# Recognizing a Chlorovirus phosphoglycerate mutase with a minibinder

The surface that the binder covers on Chlorovirus phosphoglycerate mutase is part helix and part loop. Its helices present tryptophan, histidine and isoleucine among charged side chains, while its loops are rich in lysine, arginine and small hydroxyl groups. A 63-residue minibinder meets this surface with a strand, an acidic loop and a helix.

Target sequence: MEILLIRHGEKYKSVLSEDGITRSKNMTEYFRHHRPSDVSMPTHVIAMKPRKKTSSTRCVDTVATFAKENNLPLYVIFTREEIKPLVRFIKSLPKHSVPLICWEHHWLVNIARELDVPVLNWNSTPMTLNVDTKVFNVLWKITPQLFESYNTFDVDNGYIGYYFHPLREKYCKVYLN

Starting binder: MIRIEPFAKGSVLYFDVTREDDDGNEQSEQVFIDLDDEDDDYTLEDLIRDATALIKMALEYIK

The two are predicted to dock like this:
């Protein structure tokens, strides 16, 4: 299983800005024609569920066109804080799945930690470092092989798959989209 | 012993969560909420709900 994490697109107040709408519309072109060679095409799309009828749909709006254009299932099940049920759902998917998850940025780190991704310093990760700078073009790739390797004593083989990689660092792949 | 230390920096509300074991060793984790990224209808009840979830997750990480 290959897990892909993104933030919602650029926003103005509660909704996608013009740049955010453009990013959403271009996502199919990105994955079909500009995708890094070591990133797979998504097989499932998961977006954060708004808690109230008046709450922003910007996470859904970021990925909905992509899901529709590629005939992918779009899951809008869990609210922002329901990280444990989200991770259980991700782990319940078929083992060859490539879920693309769109969430609010300060919860993305918690999703990654709940997936047992080894990060040297969560406070220095691109999404954490960019709390004040508003970064919207980062894609994180996580492989489920890391979780199995942590439980097996085969540390070298466990780290062959993929780590979180801060922009300047060696632990995961960070991709601009 | 569990210590929760809230502080604000700009629009970001941080929580430093610390656990001290019986030997006095401390382990800490930081979680946060960026209030500028929240919806216009974000209430105190929403904040308490989110902060509670984040603090609980931080406590699990520092065992």
């Amino acid at each position: 299983m290959e897990i892909l994490l993104i933030r919602h697109g650029e926003k103005y107040k509660s909704v996608l800005s013009e740049d955010g709408i453009t990013r959403s519309k271009n996502m199919t072109e990105y994955f079909r024609h500009h995708r890094p060679s070591d990133v797979s095409m998504p097989t499932h799309v998961i977006a954060m569920k708004p808690r109230k009828k008046t709450s922003s749909t910007r996470c859904v709006d970021t990925v909905a066109t992509f899901a529709k254009e590629n005939n992918l299932p779009l899951y809008v099940i869990f609210t922002r804080e329901e990280i444990k049920p989200l991770v259980r759902f991700i782990k319940s998917l078929p083992k060859h799945s490539v879920p693309l998850i769109c969430w609010e940025h300060h919860w993305l780190v918690n999703i990654a930690r709940e997936l047992d991704v080894p990060v040297l310093n969560w406070n220095s990760t691109p999404m954490t470092l960019n709390v004040d700078t508003k970064v919207f073009n980062v894609l994180w790739k996580i492989t489920p092989q890391l979780f199995e390797s942590y439980n097996t004593f085969d540390v070298d083989n466990g780290y062959i798959g993929y780590y979180f990689h801060p922009l300047r660092e060696k632990y995961c792949k960070v991709y601009l989209n | 012993m569990i210590r929760i230390e809230p502080f604000a920096k700009g629009s970001v509300l941080y929580f430093d969560v610390t656990r001290e074991d019986d030997d006095g060793n401390e382990q800490s984790e930081q979680v946060f909420i960026d209030l500028d990224d929240e919806d216009d209808d974000y209430t105190l009840e929403d904040l308490i709900r989110d902060a509670t979830a984040l603090i609980k997750m931080a406590l699990e990480y520092i065992k």

All structures and binding effects described here come from computation, and none is measured.

## 1. A53→I

A53, on the binder's helix, rests against target E81 and W107. With isoleucine here, predicted affinity roughly matches that of the starting design, and the substitution is not kept.

I53 touches the same target residues. Binder F32 gains contact with target H105, but binder R49 loses its salt bridge to target E81 and its packing against R51. The extra bulk may cost as much as it contributes.

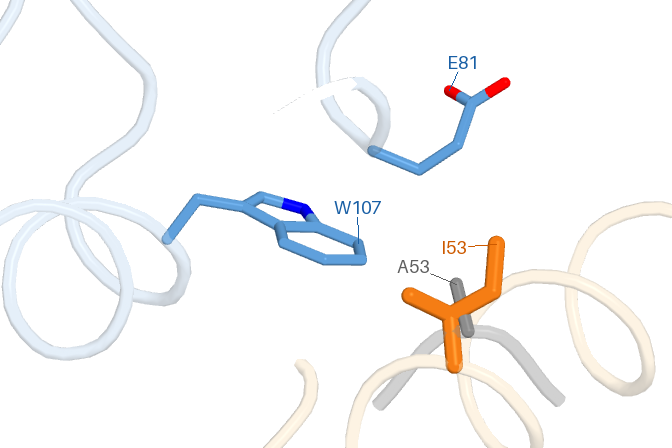
A53→I beside target E81 and W107, with the old side chain gray, the new one orange and target residues blue. Here and below, any dashes link polar atoms that lie close in one sampled model; only those that persist from model to model count as bonds in the text.

## 2. T52→I

T52, also on the binder's helix, has no lasting contact with the target. The T52→I variant shows essentially unchanged predicted binding and is set aside.

Isoleucine finds no partner either. Added hydrophobicity presumably offers little where the side chain does not reach the target.

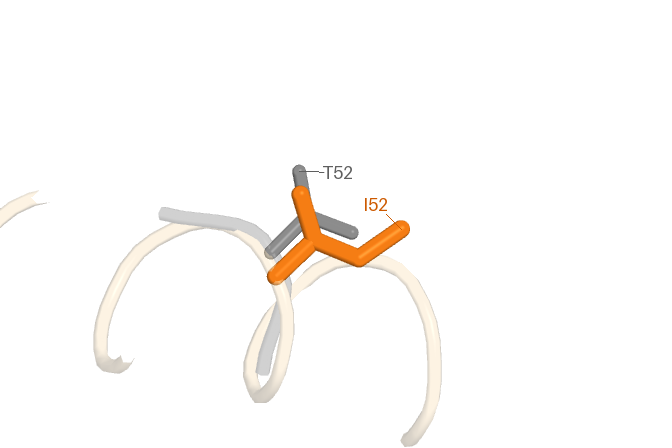
T52→I, with no target residue near enough to be drawn.

## 3. M57→F

Binder M57 lies against I83 and N110 in the target's helices. With M57→F in place, modelled binding is stronger, and this variant becomes the best design so far.

Phenylalanine keeps those contacts and extends to target K84, W107 and E114. Its broad, rigid ring probably covers this patch more fully than methionine does, since even lysine and glutamate offer nonpolar stems for packing. Binder Y61 also gains a hydrogen bond to the backbone of target N110, while binder D37 lets go of target H105.

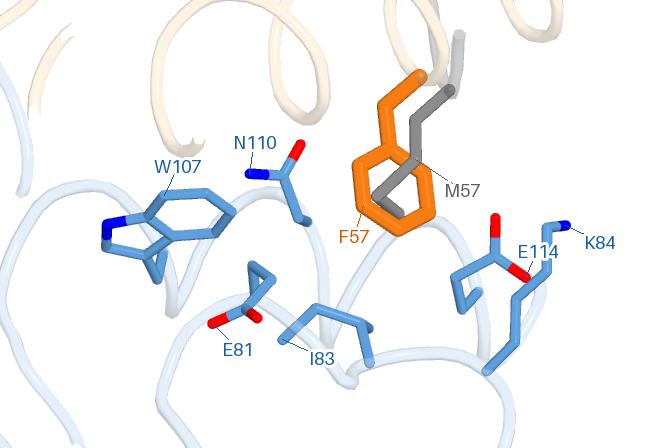
M57→F among target E81, I83, K84, W107, N110 and E114.

## 4. D41→L

D41, in the binder's loop, hydrogen-bonds to target T54 and, through its backbone, to K52. The binder with D41→L is expected to bind far less avidly than the best design so far, so aspartate stays.

The variant cannot be placed on the target reliably, leaving its contacts unknown. Leucine is similar in size to aspartate but has no side-chain hydrogen-bond acceptor, which plausibly makes it a poor partner for this polar target loop.

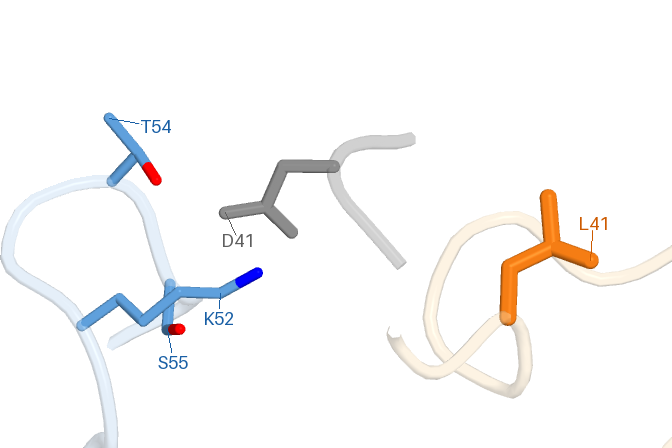
D41→L near target K52, T54 and S55, with the variant laid onto the earlier design's pose.

## 5. R49→D

Binder R49 forms a salt bridge with target E81 and lies against target R51, despite their shared positive charge. In the R49→D variant, predicted recognition is much poorer, and the substitution is dropped.

The short aspartate makes no persistent target contact, and binder A53 parts from target E81. Reversing the charge might seem to suit R51, but it sacrifices the bridge and probably puts unfavorable negative charge near E81.

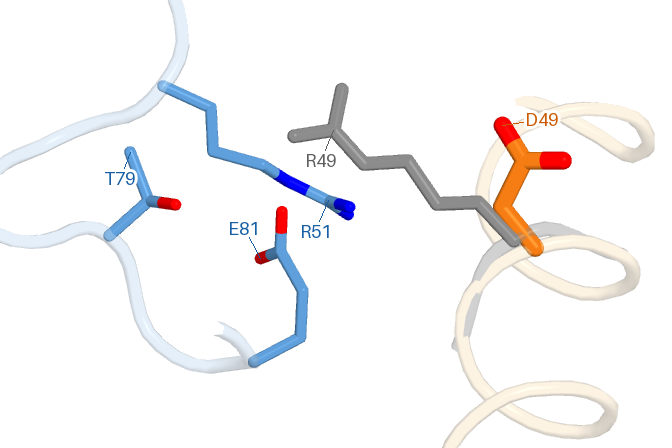
R49→D near target R51, T79 and E81.

## 6. E60→N

E60, near the end of the binder's helix, pairs with target K84 while sitting close to the like-charged target E114. With asparagine here, computed affinity decreases, and glutamate is retained.

N60, shorter and neutral, only grazes K84. The salt bridge appears to be worth more than any relief from repulsion by E114.

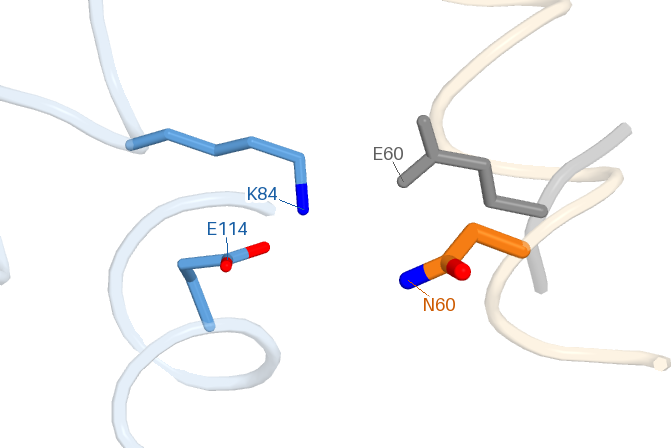
E60→N near target K84 and E114.

## 7. D46→Y

D46, on the binder's helix, forms salt bridges with target R51 and K52. The D46→Y variant shows sharply reduced predicted binding and is discarded.

Modelling yields no trustworthy arrangement of this complex. A compact carboxylate suits neighboring positive charges, whereas tyrosine removes the charge and adds a large ring. Either change could be responsible.

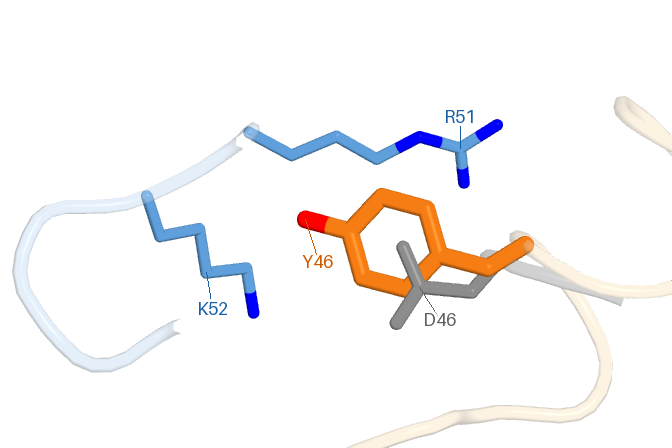
D46→Y near target R51 and K52.

## 8. E29→M

E29, on the binder's strand, makes a salt bridge to target R113. With E29→M in place, binding is predicted to be far weaker than for the best design so far, which stays as it is.

The variant's position on the target is uncertain. Methionine offers length and flexibility but no charge, suggesting that the ion pair helps locate this edge of the binder.

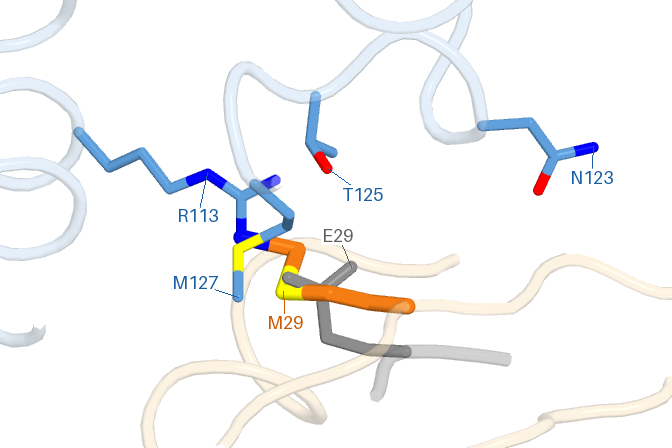
E29→M near target R113, N123, T125 and M127.

## 9. E38→A

In the binder's loop, E38 bridges to target R80 but also lies near the acidic target E104. The binder with E38→A should, by prediction, bind about as avidly as the best design so far, and it is not adopted.

Alanine merely brushes target S14 and R58, while binder V12 and D34 pick up contacts with target V131 and H105, respectively. Losing the attraction to R80 may be offset by those contacts or by removing the repulsion from E104.

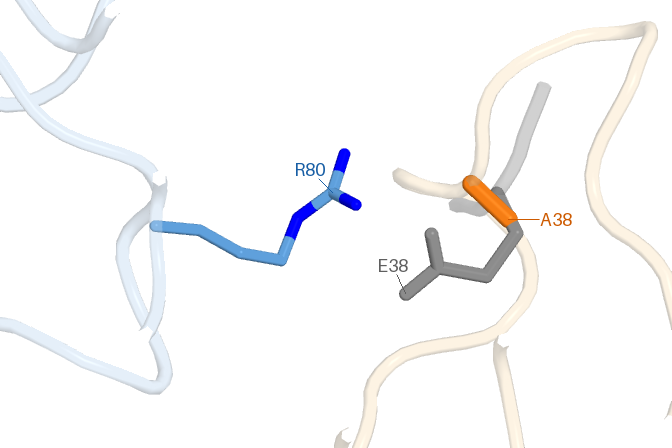
E38→A near target R80.

## 10. L54→I

L54, on the binder's helix, nestles against target H106 and W107. In the L54→I variant, modelled recognition is far poorer, and the substitution is rejected.

Isoleucine keeps W107 but loses H106. Binder A53 also separates from target W107, and binder F57 from target N110. Because leucine and isoleucine are isomers, shape is the likely cause: branching next to the backbone may shorten the reach and unsettle the helix's fit.

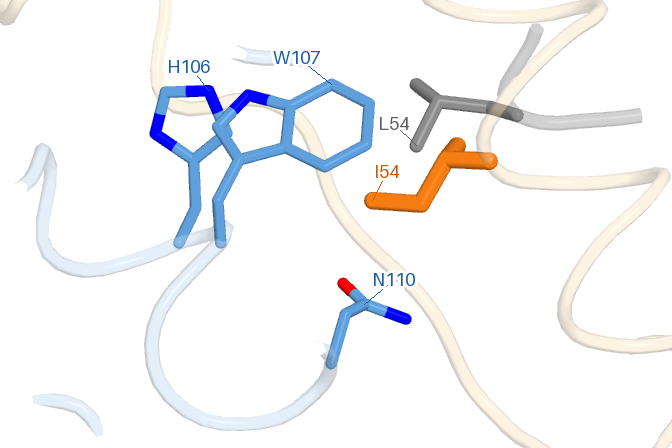
L54→I near target H106, W107 and N110.

## 11. A53→I

Binder A53, still against target E81 and W107, is again replaced by isoleucine, this time with F57 present. Predicted affinity decreases relative to the best design so far, so alanine remains.

I53 touches the same partners, but binder D46 loses its bridge to target R51, and binder R49 no longer lies against that arginine. New loop contacts with target H105 and H106 apparently do not compensate. With F57 also against W107, there may be less room for a substitution that was tolerated earlier.

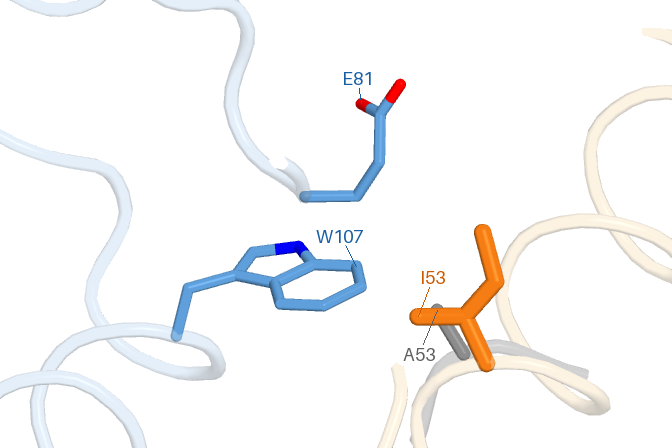
A53→I beside target E81 and W107.

## 12. Y42→N

Y42, in the binder's loop, makes only glancing contact with target R51 and R80. The Y42→N variant shows reduced computed binding and is not carried forward.

Asparagine just skims R80. Binder D46 loses its bridge to target R51, and binder A53 its contact with target E81. The slight direct contacts explain little, but the ring may support the loop and the adjoining helix.

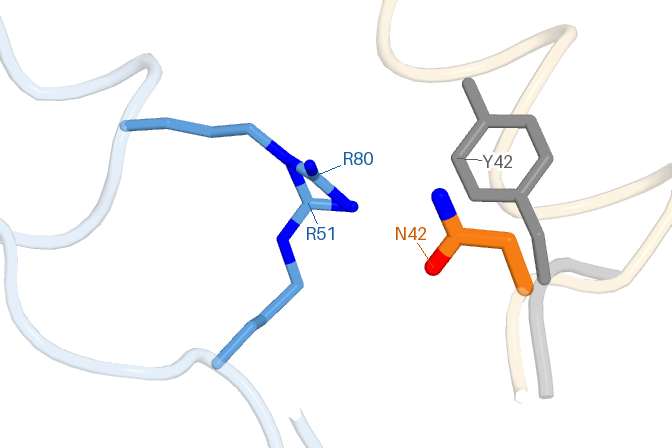
Y42→N near target R51 and R80.

## 13. E29→L

Binder E29, the partner of target R113, is now exchanged for leucine. With E29→L in place, predicted binding is much weaker, and glutamate stays.

As with methionine, no dependable bound structure emerges. Flexible and branched hydrophobic side chains fare alike, which points to the missing carboxylate as the likely common cause.

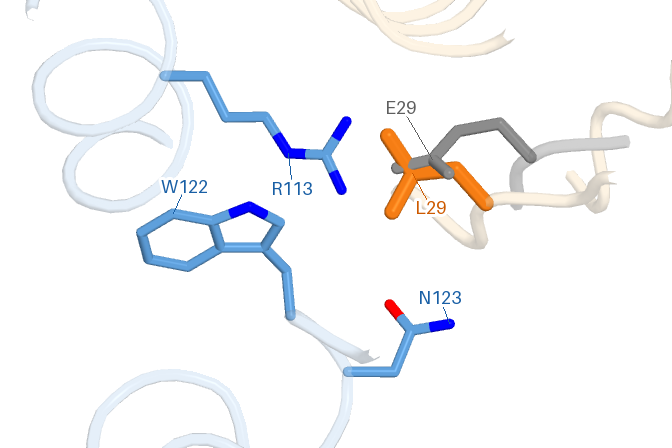
E29→L near target R113, W122 and N123.

## 14. A53→V

Valine brings a smaller increase in bulk than isoleucine to binder A53, beside target E81 and W107. This binder is expected to bind less avidly than the best design so far and is set aside.

V53 keeps both contacts, but the bridge from binder R49 to target E81 disappears, as does the contact of binder F57 with target N110. Both branched replacements seem to disturb their neighbors without reaching a new partner.

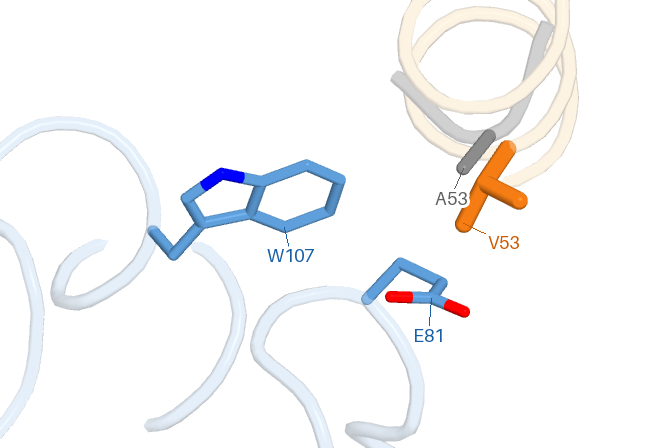
A53→V beside target E81 and W107.

## 15. R49→A

Alanine replaces binder R49, which bridges to target E81 and lies along target R51. In this variant, predicted recognition is poorer, so arginine is kept.

A49 has no stable target contact, and binder A53 again loses target E81. The penalty is smaller than with aspartate, consistent with one cost for removing arginine and a further cost for introducing negative charge.

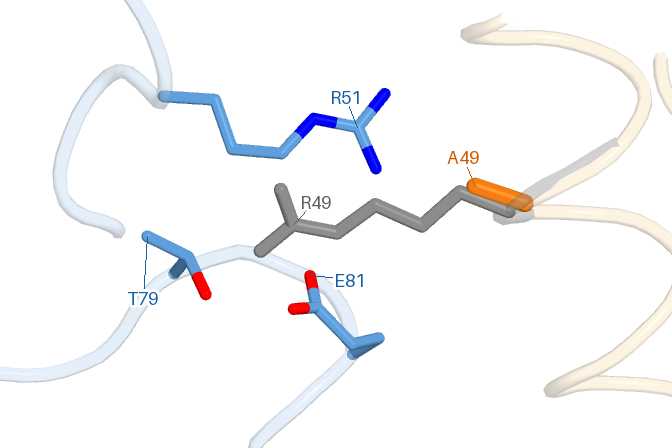
R49→A near target R51, T79 and E81.

## 16. D39→Q

Binder D39 sits against target S56, hydrogen-bonds to its backbone and forms a salt bridge with target R58. With glutamine here, modelled affinity falls, and the substitution is dropped.

Q39 still touches S56 but makes neither the hydrogen bond nor the bridge. The site seems to need aspartate's charge, its short reach, or both.

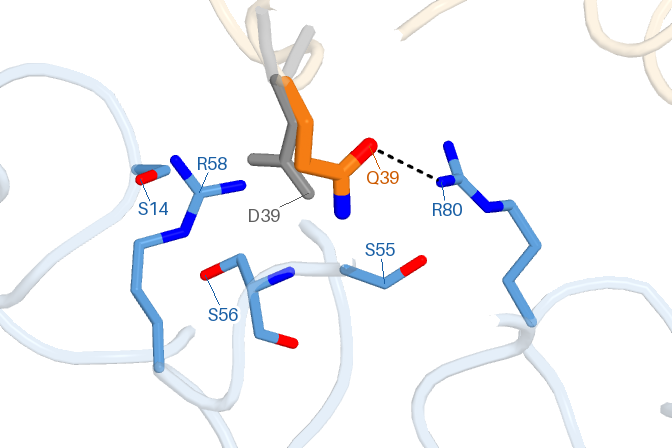
D39→Q among target S14, S55, S56, R58 and R80.

## 17. L54→M

Binder L54, against target H106 and W107, is changed to methionine. The L54→M variant shows improved predicted binding and becomes the best design so far, with F57 retained.

M54 touches the same residues, and binder D34 gains a backbone hydrogen bond to target H106. The contacts alone do not fully explain the gain. An unbranched, flexible chain may conform to the rings better than leucine, and much better than isoleucine.

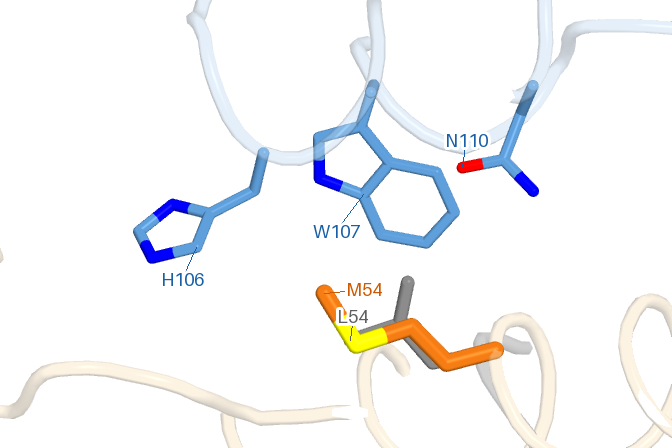
L54→M near target H106, W107 and N110.

## 18. E38→Q

Binder E38 still pairs with target R80 while lying close to target E104. The binder with E38→Q is predicted to bind more avidly than the best design so far, and the substitution is kept.

Glutamine replaces the salt bridge with a hydrogen bond to R80 and carries no charge to oppose E104. This may explain why it helps where alanine, which gave up both attraction and repulsion in an earlier background, made little difference.

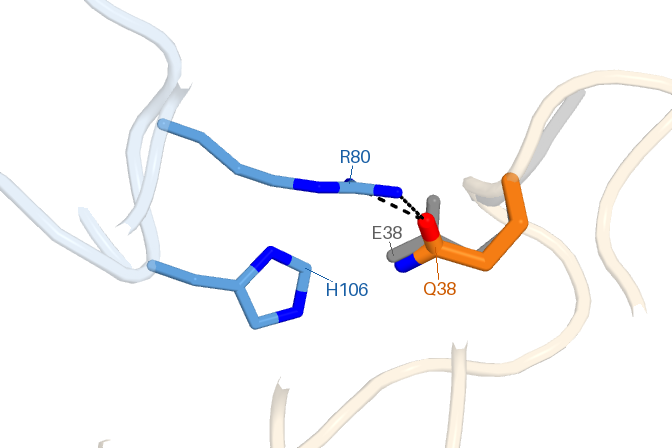
E38→Q near target R80 and H106.

## The resulting design

The best design overall carries E38→Q + L54→M + M57→F. Its predicted binding is far better than that of the starting design, and its interface is modelled with confidence.

Final binder: MIRIEPFAKGSVLYFDVTREDDDGNEQSEQVFIDLDDQDDDYTLEDLIRDATAMIKFALEYIK

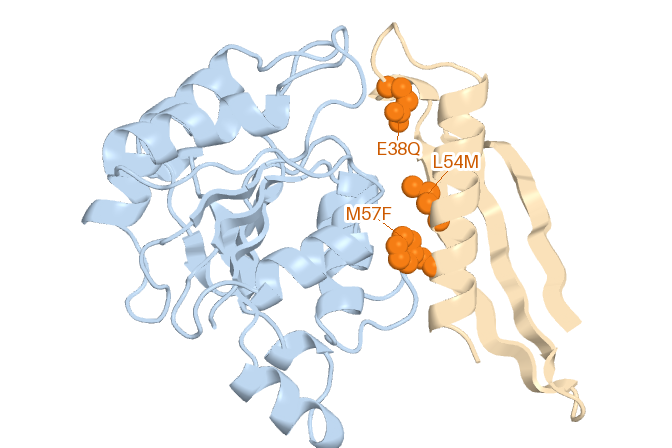
The final complex, with the target pale blue, the binder pale orange and the side chains that differ from the start shown as orange spheres.

## What this target wants from a binder

Around target W107, the predictions favor closely fitted nonpolar side chains: an aromatic ring at binder position 57, flexible methionine at 54 and small alanine at 53. Branching next to the backbone is best avoided at 53 and 54, and added hydrophobicity at 52 brings no predicted benefit.

Around that center, they favor matched charges. Binder E29 meets target R113, D39 meets R58, D46 meets R51 and K52, and E60 meets K84, while binder R49 answers target E81. Binder D41 supplies hydrogen bonds to the target loop around T54, and binder Y42 is worth keeping despite its light contact. Binder D50 bridges to target R51 and R80, though its contribution is untested.

The largest predicted losses come from hydrophobic replacements at binder positions 29, 41 and 46, charge reversal at 49 and isoleucine at 54. A salt bridge need not always be preserved, however. At binder position 38, where the target presents both R80 and E104, the predictions favor a neutral side chain that can still form a hydrogen bond.